The starting design is a 65-residue, three-helix minibinder directed at a beta/gamma crystallin 'Greek key' domain-containing protein from Nostocales. All poses and effects on binding described here come from computation, not measurement.

Target: MFNFNKQLATVAILTVASVSGTMLTANHASAQSNNGCTGAVKRIELRNAQNQKVFCSQRGVRNVGKLGKQVTRVSVSGGKWKFYTGKNFTGQSVTVSGETTRNLNLRGGVSSFKAVR

Starting design: MKKYTYDELIEMLDKKVDAGKASRSRAVKAYNRLLQLAEAAQEGDDVSDTLIDEDEFQKVVRLLQ

The two are predicted to dock like this:
């Protein structure tokens, strides 16, 4: 399959089209495919200093890549998550839980993160 | 078909972003698309060892253009 710029991720992420809330809640049961982070109950978003989303995930990530260097904030939507400055859950870390957006006081951004108990 | 782990592909993508002139917006799209591919496999607590086809990765690389 060769046509990625038309993938469901783009269309399903248009849950923004339902900004008036989760009117498409009934679609959650039928949309098992991972259409990115939109609509996930337990997820995190890595954000820059301008509060722009630069990374979104429902699972742990051992290497965010260079995108993580600009990360200064996170949004957590469910669960408890630990964010690390180094790859593979190393370096300085901070734990964030609940429904919240907050600044991380981590030097060098975020390189890995995972859900914790 | 040649397959790579998500972690290997992140390293490859980092190199392409460093070498290219991709805007920050395009880089964001590429990294997130790669994550979406890994998450679709629905394996384990993290995505690091998820295998992704090289053809799918090349589509991710094209997002940088």

Binder helix 2 lies along the target strand from Val54 to Ser57 and against Leu67. The binder's following loop hydrogen-bonds to target Arg59, Gly60 and Arg62, while its helix 1 covers target Asn63, Gly65 and Lys66. Each design is compared with the parent sequence, the best so far, and all replacements are in the binder.

The first design is Tyr31Leu + Asn32Leu + Lys59Phe. Tyr31 rests on target Leu67, Asn32 touches Phe55 and hydrogen-bonds to the Val54 backbone, and binder Lys59 has no steady partner. Predicted affinity falls sharply, and no reliable pose emerges. Leucine cannot supply asparagine's hydrogen bond, which is one possible cause.

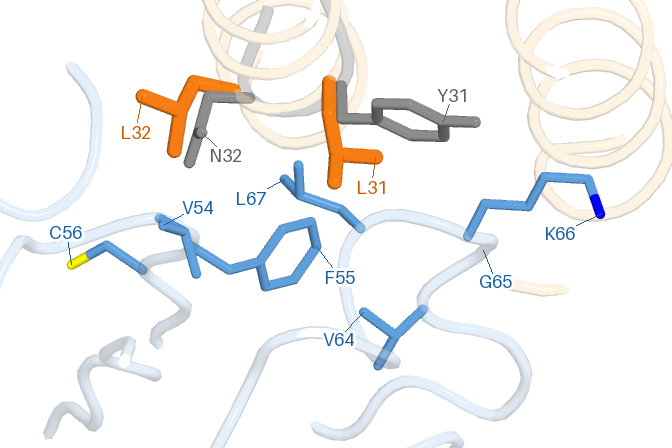
Tyr31Leu and Asn32Leu on the parent pose near target Val54, Phe55 and Leu67, with old side chains gray, new ones orange and target residues blue. Dashes in these pictures mark polar contacts in a single prediction; some don't hold up in repeat predictions, and the text doesn't count them.

In Ala40Phe + Ser48Asp + Glu56Gln, only Ser48 starts at the interface, touching target Arg62 and bonding to its backbone. The design is inferior by the score. Asp48 keeps that bond and adds a salt bridge to Arg62 and contact with target Val61, while the other two positions stay clear. The contacts do not explain the decline.

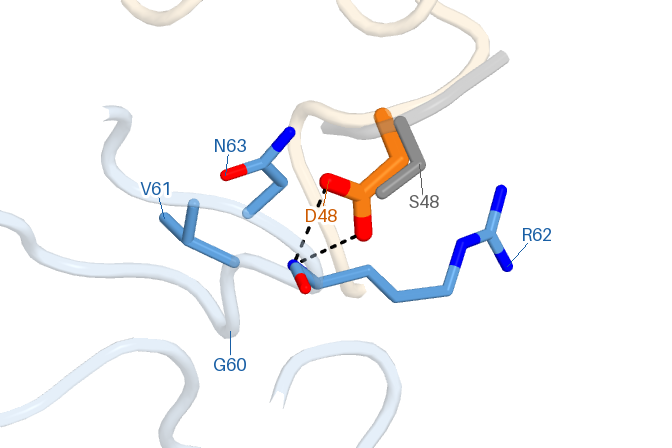
Ser48Asp beside target Val61 and Arg62.

Asp7Trp + Asp14Thr + Leu35Lys alters both contacting helices. Asp7 grazes target Arg62 and Asn63, Asp14 meets Gly65 and bonds to the Lys66 backbone, and Leu35 covers Phe55 and Ser57. This design is predicted to bind far more weakly and has no dependable placement. Removing two acids and adding a lysine may suit this basic surface poorly.

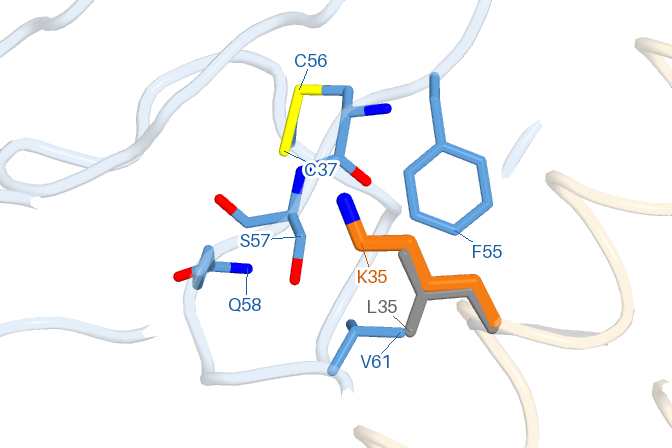
Leu35Lys on the parent pose, near target Phe55 and Ser57.

Next comes Tyr6Arg + Asp46Glu + Val47Ile. Tyr6 brushes target Phe55, Val61 and Asn63, Asp46 lies on Gly60, and Val47 touches Arg59 and pairs its backbone with Gly60. Predicted affinity is essentially unchanged, and the parent sequence stays. The pose shifts: Arg6 approaches the like charge of target Arg62, the loop residues make only marginal contact, and Glu39 loses its bonds to target Ser57 and Gln58. Why these losses cost so little is unclear.

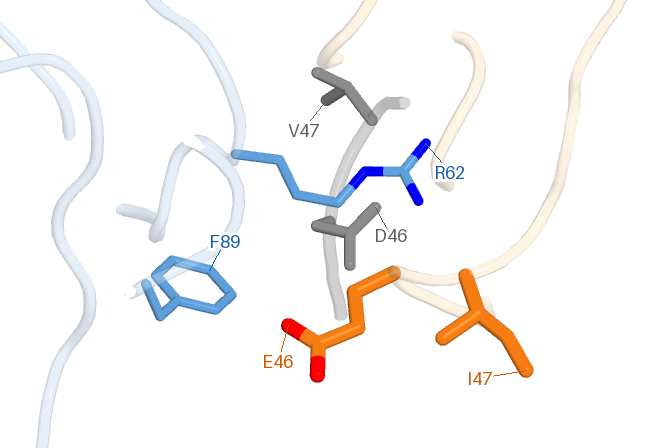
Asp46Glu and Val47Ile near target Arg62 and Phe89, with the old binder laid onto the new pose.

Ile10Met + Glu11Asp + Glu56Asp changes Ile10, which sits against target Asn63, Glu11, which skims the same residue, and the noncontacting Glu56. By the score it is far inferior, and its pose is uncertain. Though conservative, the replacements may upset the fit of helix 1.

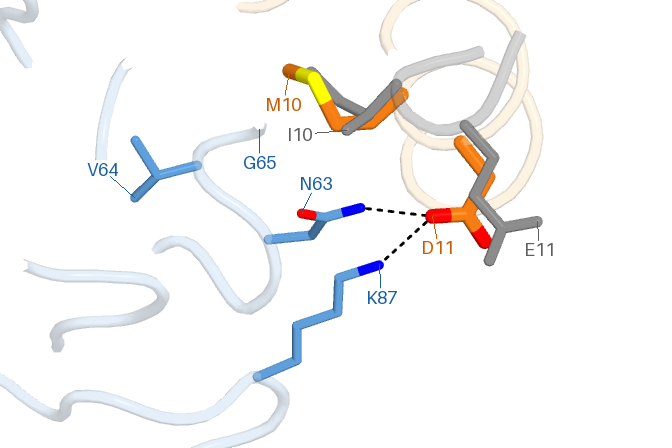
Ile10Met and Glu11Asp near target Asn63 and Lys87.

Gln42Glu + Glu43Asp concerns two loop residues at the fringe of target Arg59. The design scores about level with the parent sequence and is not retained. Glu42 bonds to Arg59 through its backbone, Asp43 stays peripheral, and Ser48 loses its bond to target Arg62. The extra charge forms no salt bridge, which may explain its lack of effect.

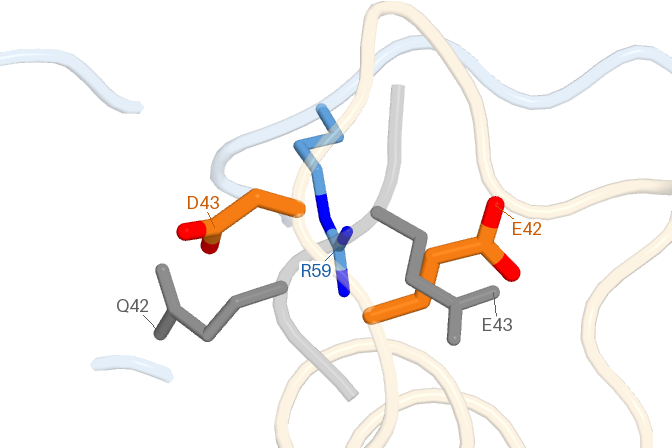
Gln42Glu and Glu43Asp beside target Arg59, with the old binder laid onto the new pose.

Ile10Ser + Lys59Trp replaces the isoleucine on target Asn63 and a helix 3 lysine outside the interface. Predicted affinity falls, with no well-defined pose. Serine may offer too little nonpolar surface, although the tryptophan could also be responsible.

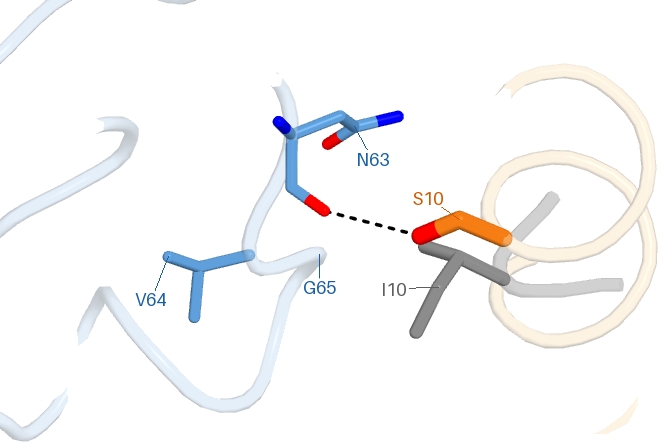
Ile10Ser near target Asn63, Val64 and Gly65.

In Leu9Arg + Ile10Val + Leu35His, Leu9 has no steady partner, Ile10 touches target Asn63, and Leu35 covers Phe55 and Ser57. Predicted affinity rises substantially, and this becomes the parent sequence. His35 preserves leucine's contacts and adds a hydrogen bond to Ser57, Val10 still meets Asn63, and Arg9 stays off the target. Gln36 and Glu39 gain contacts with target Asn35 and Gln58, while Gly44 loses its bond to Arg59. A ring with polar nitrogens plausibly suits a site that is part aromatic and part hydroxyl, but histidine's contribution is not isolated.

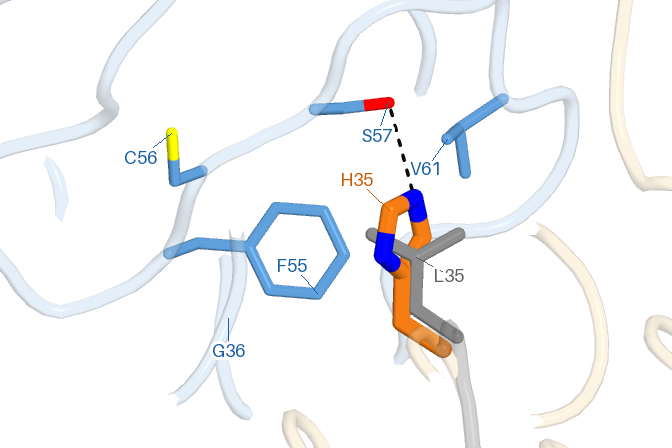
Leu35His against target Phe55, Cys56 and Ser57.

Tyr31Ile + Gln42Gly removes the ring on target Leu67 and the side chain now resting on Arg59. The design is predicted to bind more weakly. Ile31 reaches both Phe55 and Leu67 of the target, but Val28 loses Leu67 and Gly42 has no steady contact. Looser packing at either site could account for this.

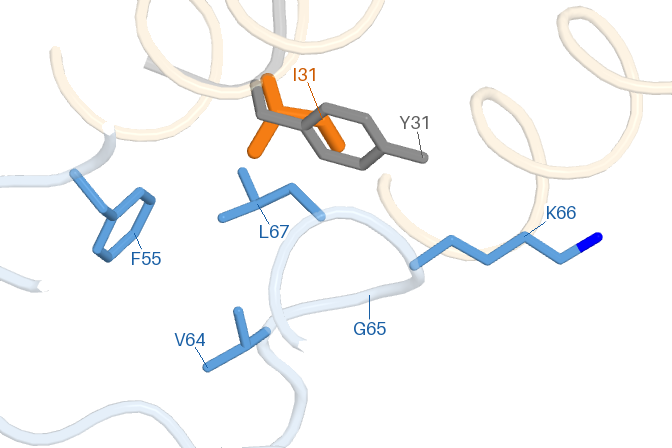
Tyr31Ile between target Phe55 and Leu67.

Asp14Glu + Ala38Ile + Asp46Glu lengthens three side chains. Asp14 holds the target Lys66 backbone, Ala38 is free of the target, and Asp46 touches Gly60 and now forms a salt bridge with Arg62. The result is much inferior by the score and cannot be placed reliably. Since Asp46Glu was tolerated earlier, suspicion falls on an overlong acid at 14 or added bulk at 38.

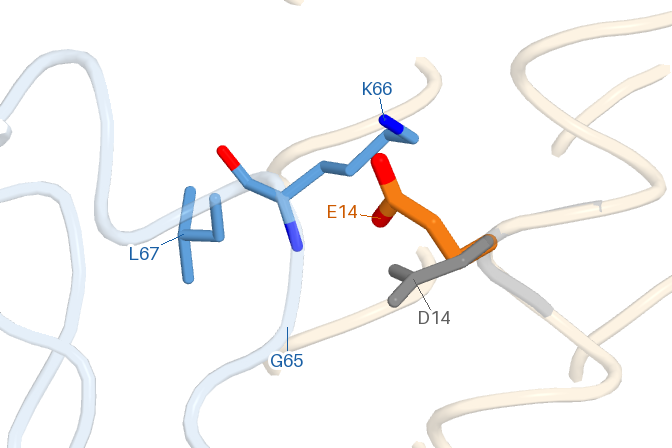
Asp14Glu on the parent pose, near target Gly65 and Lys66.

The following design is Glu11Arg + Gln36Ser. In the parent sequence, Glu11 bonds to target Asn63 and pairs with Lys87, while Gln36 bonds to the backbone of Asn34 and Asn35 and touches Gly36. Predicted affinity falls steeply. The binder shifts, bringing Arg11 against the like-charged target Arg59 and parting Val10 from Asn63, and Ser36 has no steady partner. Losing polar anchors on both helices may permit the slip.

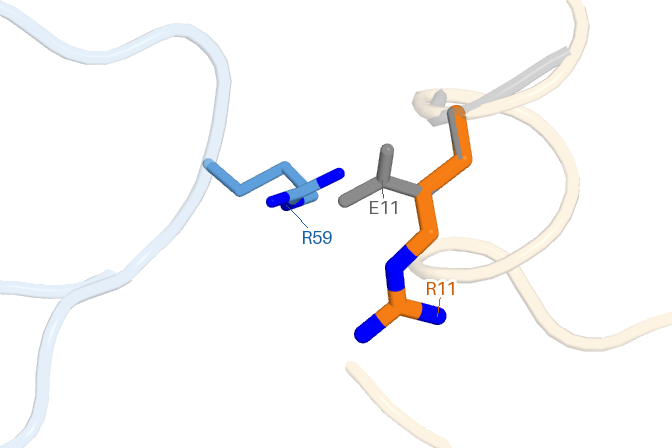
Glu11Arg near target Arg59, with the old binder laid onto the new pose.

Asp18Tyr + Asp45Thr + Asp46Glu involves three acids: Asp18 pairs with target Lys66, Asp45 shares a backbone bond with Gly60, and Asp46 pairs with Arg62. Predicted binding is about the same, so the parent sequence stands. Tyr18 only brushes Lys66, Thr45 bonds through its backbone to Arg59, and Glu46 keeps the salt bridge. New bridges from Asp7 and Asp49 to target Arg62 may offset the lost Lys66 pair and Gly60 bonds.

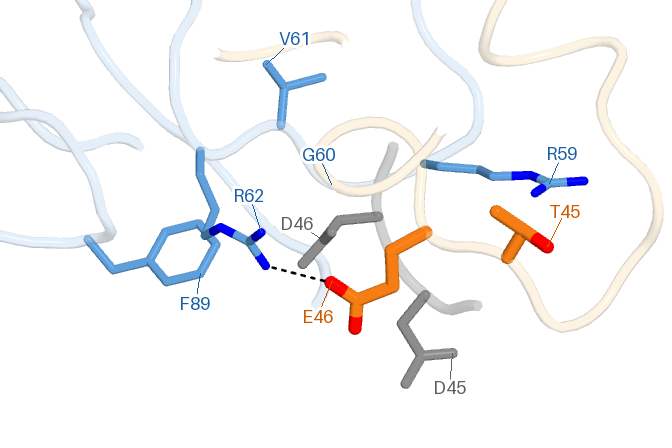
Asp45Thr and Asp46Glu along target Arg59, Gly60 and Arg62.

Asp14Gly + Tyr31Asp + Glu43Asp affects the contacts with target Gly65 and Lys66, with Leu67, and with Arg59, respectively, the last a bond from the binder backbone. Much weaker binding is predicted, and the pose is unresolved. Glycine deletes the side chain at 14 and can destabilize a helix, while aspartate puts a charge beside a leucine. Both are likelier causes than the previously tolerated Glu43Asp.

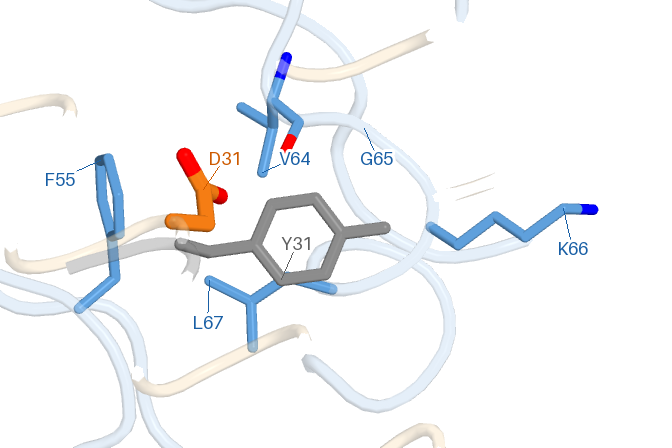
Tyr31Asp on the parent pose, near target Phe55 and Leu67.

Gln42Ser + Asp46Glu changes the loop residues that meet target Arg59 and target Gly60 and Arg62, respectively. It is predicted to bind more tightly and becomes the parent sequence. Ser42 touches Arg59 and bonds to it through the backbone, while Glu46 keeps aspartate's contacts and reaches target Phe89. Gly44 regains its bond to Arg59, and Val47 meets target Val61. The loop appears better seated, though Asp46Glu brought no gain in earlier combinations and neither replacement is tested alone.

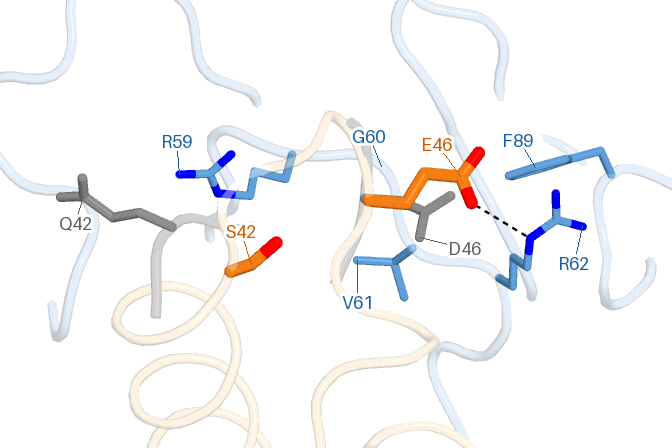
Gln42Ser and Asp46Glu near target Arg59, Arg62 and Phe89.

In Glu11Tyr + His35Asp, Glu11 starts paired with target Lys87, and His35 lies on Phe55 while bonding to Ser57 and the Cys56 backbone. Predicted affinity falls heavily, leaving no trustworthy pose. Tyrosine cannot form the salt bridge, and a short, charged aspartate is probably a poor cover for Phe55.

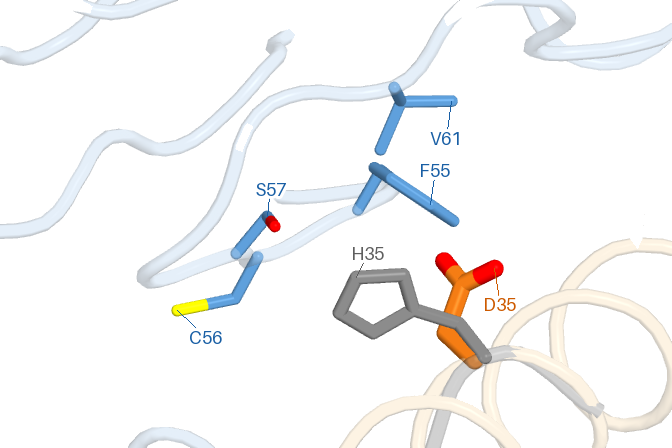
His35Asp on the parent pose, near target Phe55, Cys56 and Ser57.

Glu11Arg + Asp18Glu + Val28Thr alters the salt bridges to target Lys87 and Lys66 and the valine on Val54 and Leu67. The score scarcely moves, and the parent sequence is kept. Glu18 and Thr28 reproduce the old contacts, whereas Arg11 merely skims target Asn63. The Lys87 bridge thus seems dispensable here, suggesting that the earlier decline with Glu11Arg involved Gln36Ser or the different background.

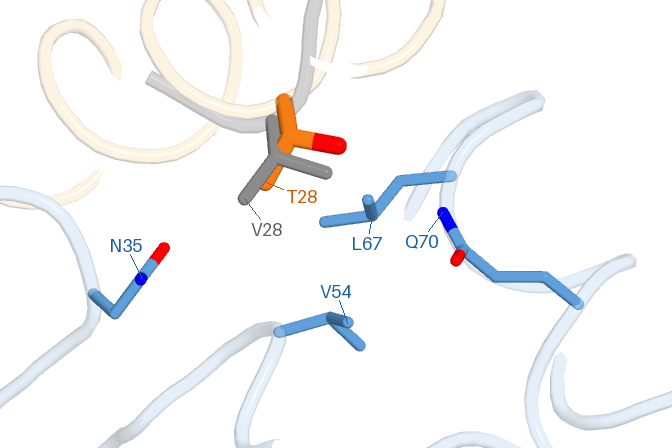
Val28Thr against target Val54 and Leu67.

Asp18Pro + Asn32Tyr + Glu39Lys replaces the partner of target Lys66, the hydrogen bond to the Val54 backbone, and the acid that bonds to Ser57 and the backbone of Gln58 and Arg59. The design is markedly inferior by the score, with no settled pose. Proline may distort helix 1, tyrosine may crowd the strand, and lysine brings positive charge toward Arg59.

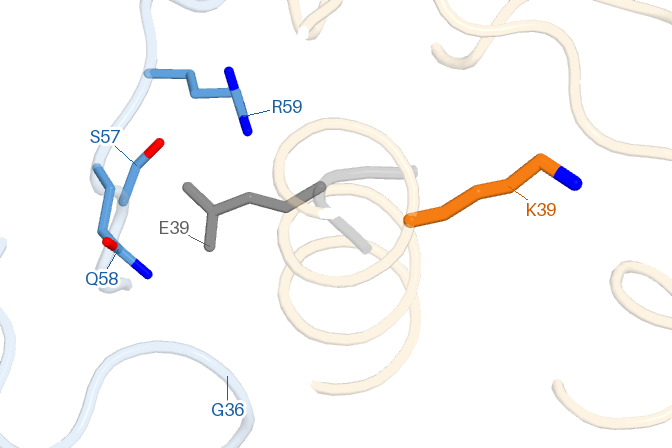
Glu39Lys on the parent pose, near target Ser57, Gln58 and Arg59.

In Asp7Thr + Val28Ile + His35Lys, Asp7 borders target Arg62 and Asn63, Val28 rests on Val54 and Leu67, and His35 engages Phe55, Cys56 and Ser57. This design is predicted to bind much more weakly. Thr7 has no steady contact, Ile28 additionally reaches target Asn35, and Lys35 keeps histidine's contacts except the Ser57 hydrogen bond. Helix 2 gains bonds elsewhere, but Ser42 and Val47 lose packing against target Arg59 and Val61. Both designs containing Lys35 fare badly, suggesting that a flexible cation suits this site poorly.

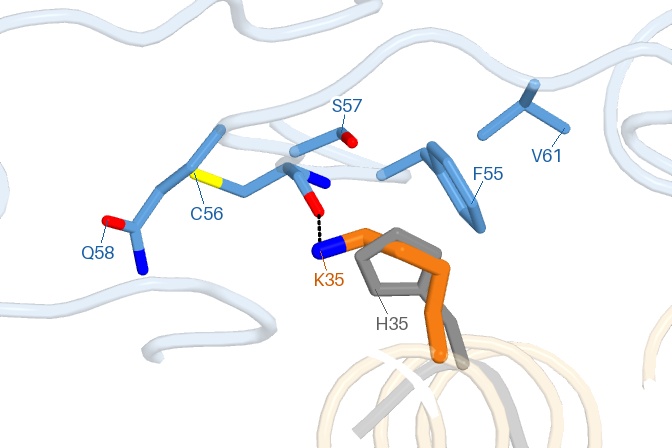
His35Lys beside target Phe55, Cys56 and Ser57.

The best design overall carries Leu9Arg + Ile10Val + Leu35His + Gln42Ser + Asp46Glu. It is predicted to bind far more tightly than the starting design, with a confidently modelled interface.

Final design: MKKYTYDERVEMLDKKVDAGKASRSRAVKAYNRLHQLAEAASEGDEVSDTLIDEDEFQKVVRLLQ

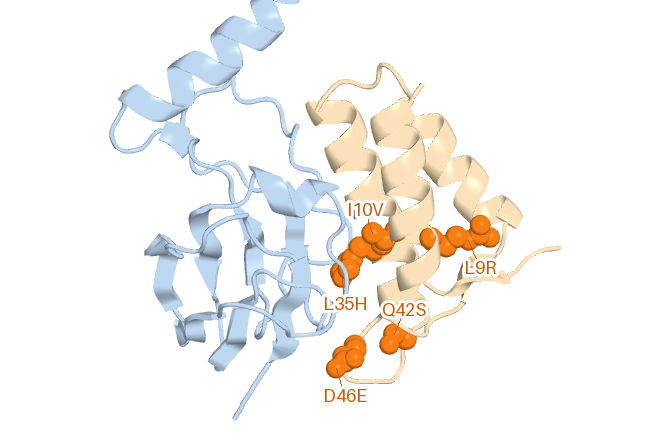
The final complex, with the target pale blue, the binder pale orange and side chains that differ from the start as orange spheres.

For this target, the predictions favor a helix that combines packing with hydrogen bonds along the strand: histidine at binder position 35 over target Phe55 and Ser57, Asn32 at the Val54 backbone, and Glu39 at Ser57 to Arg59. Tyr31 and a small branched residue at 28 cover target Leu67, with Gln36 beside target Gly36. On helix 1 they favor valine at 10 against target Asn63, aspartate at 14 against Gly65 and Lys66, and, less strictly, acids at 11 and 18. In the loop, they favor Ser42 and Glu46 together, with backbone bonds to target Arg59 and Gly60 and a salt bridge to Arg62.

The predictions argue against lysine or aspartate at 35, lysine at 39, and replacing Asp14, Tyr31 or Asn32. Because every design combines replacements, these are tendencies, and an added salt bridge or contact does not ensure higher predicted affinity.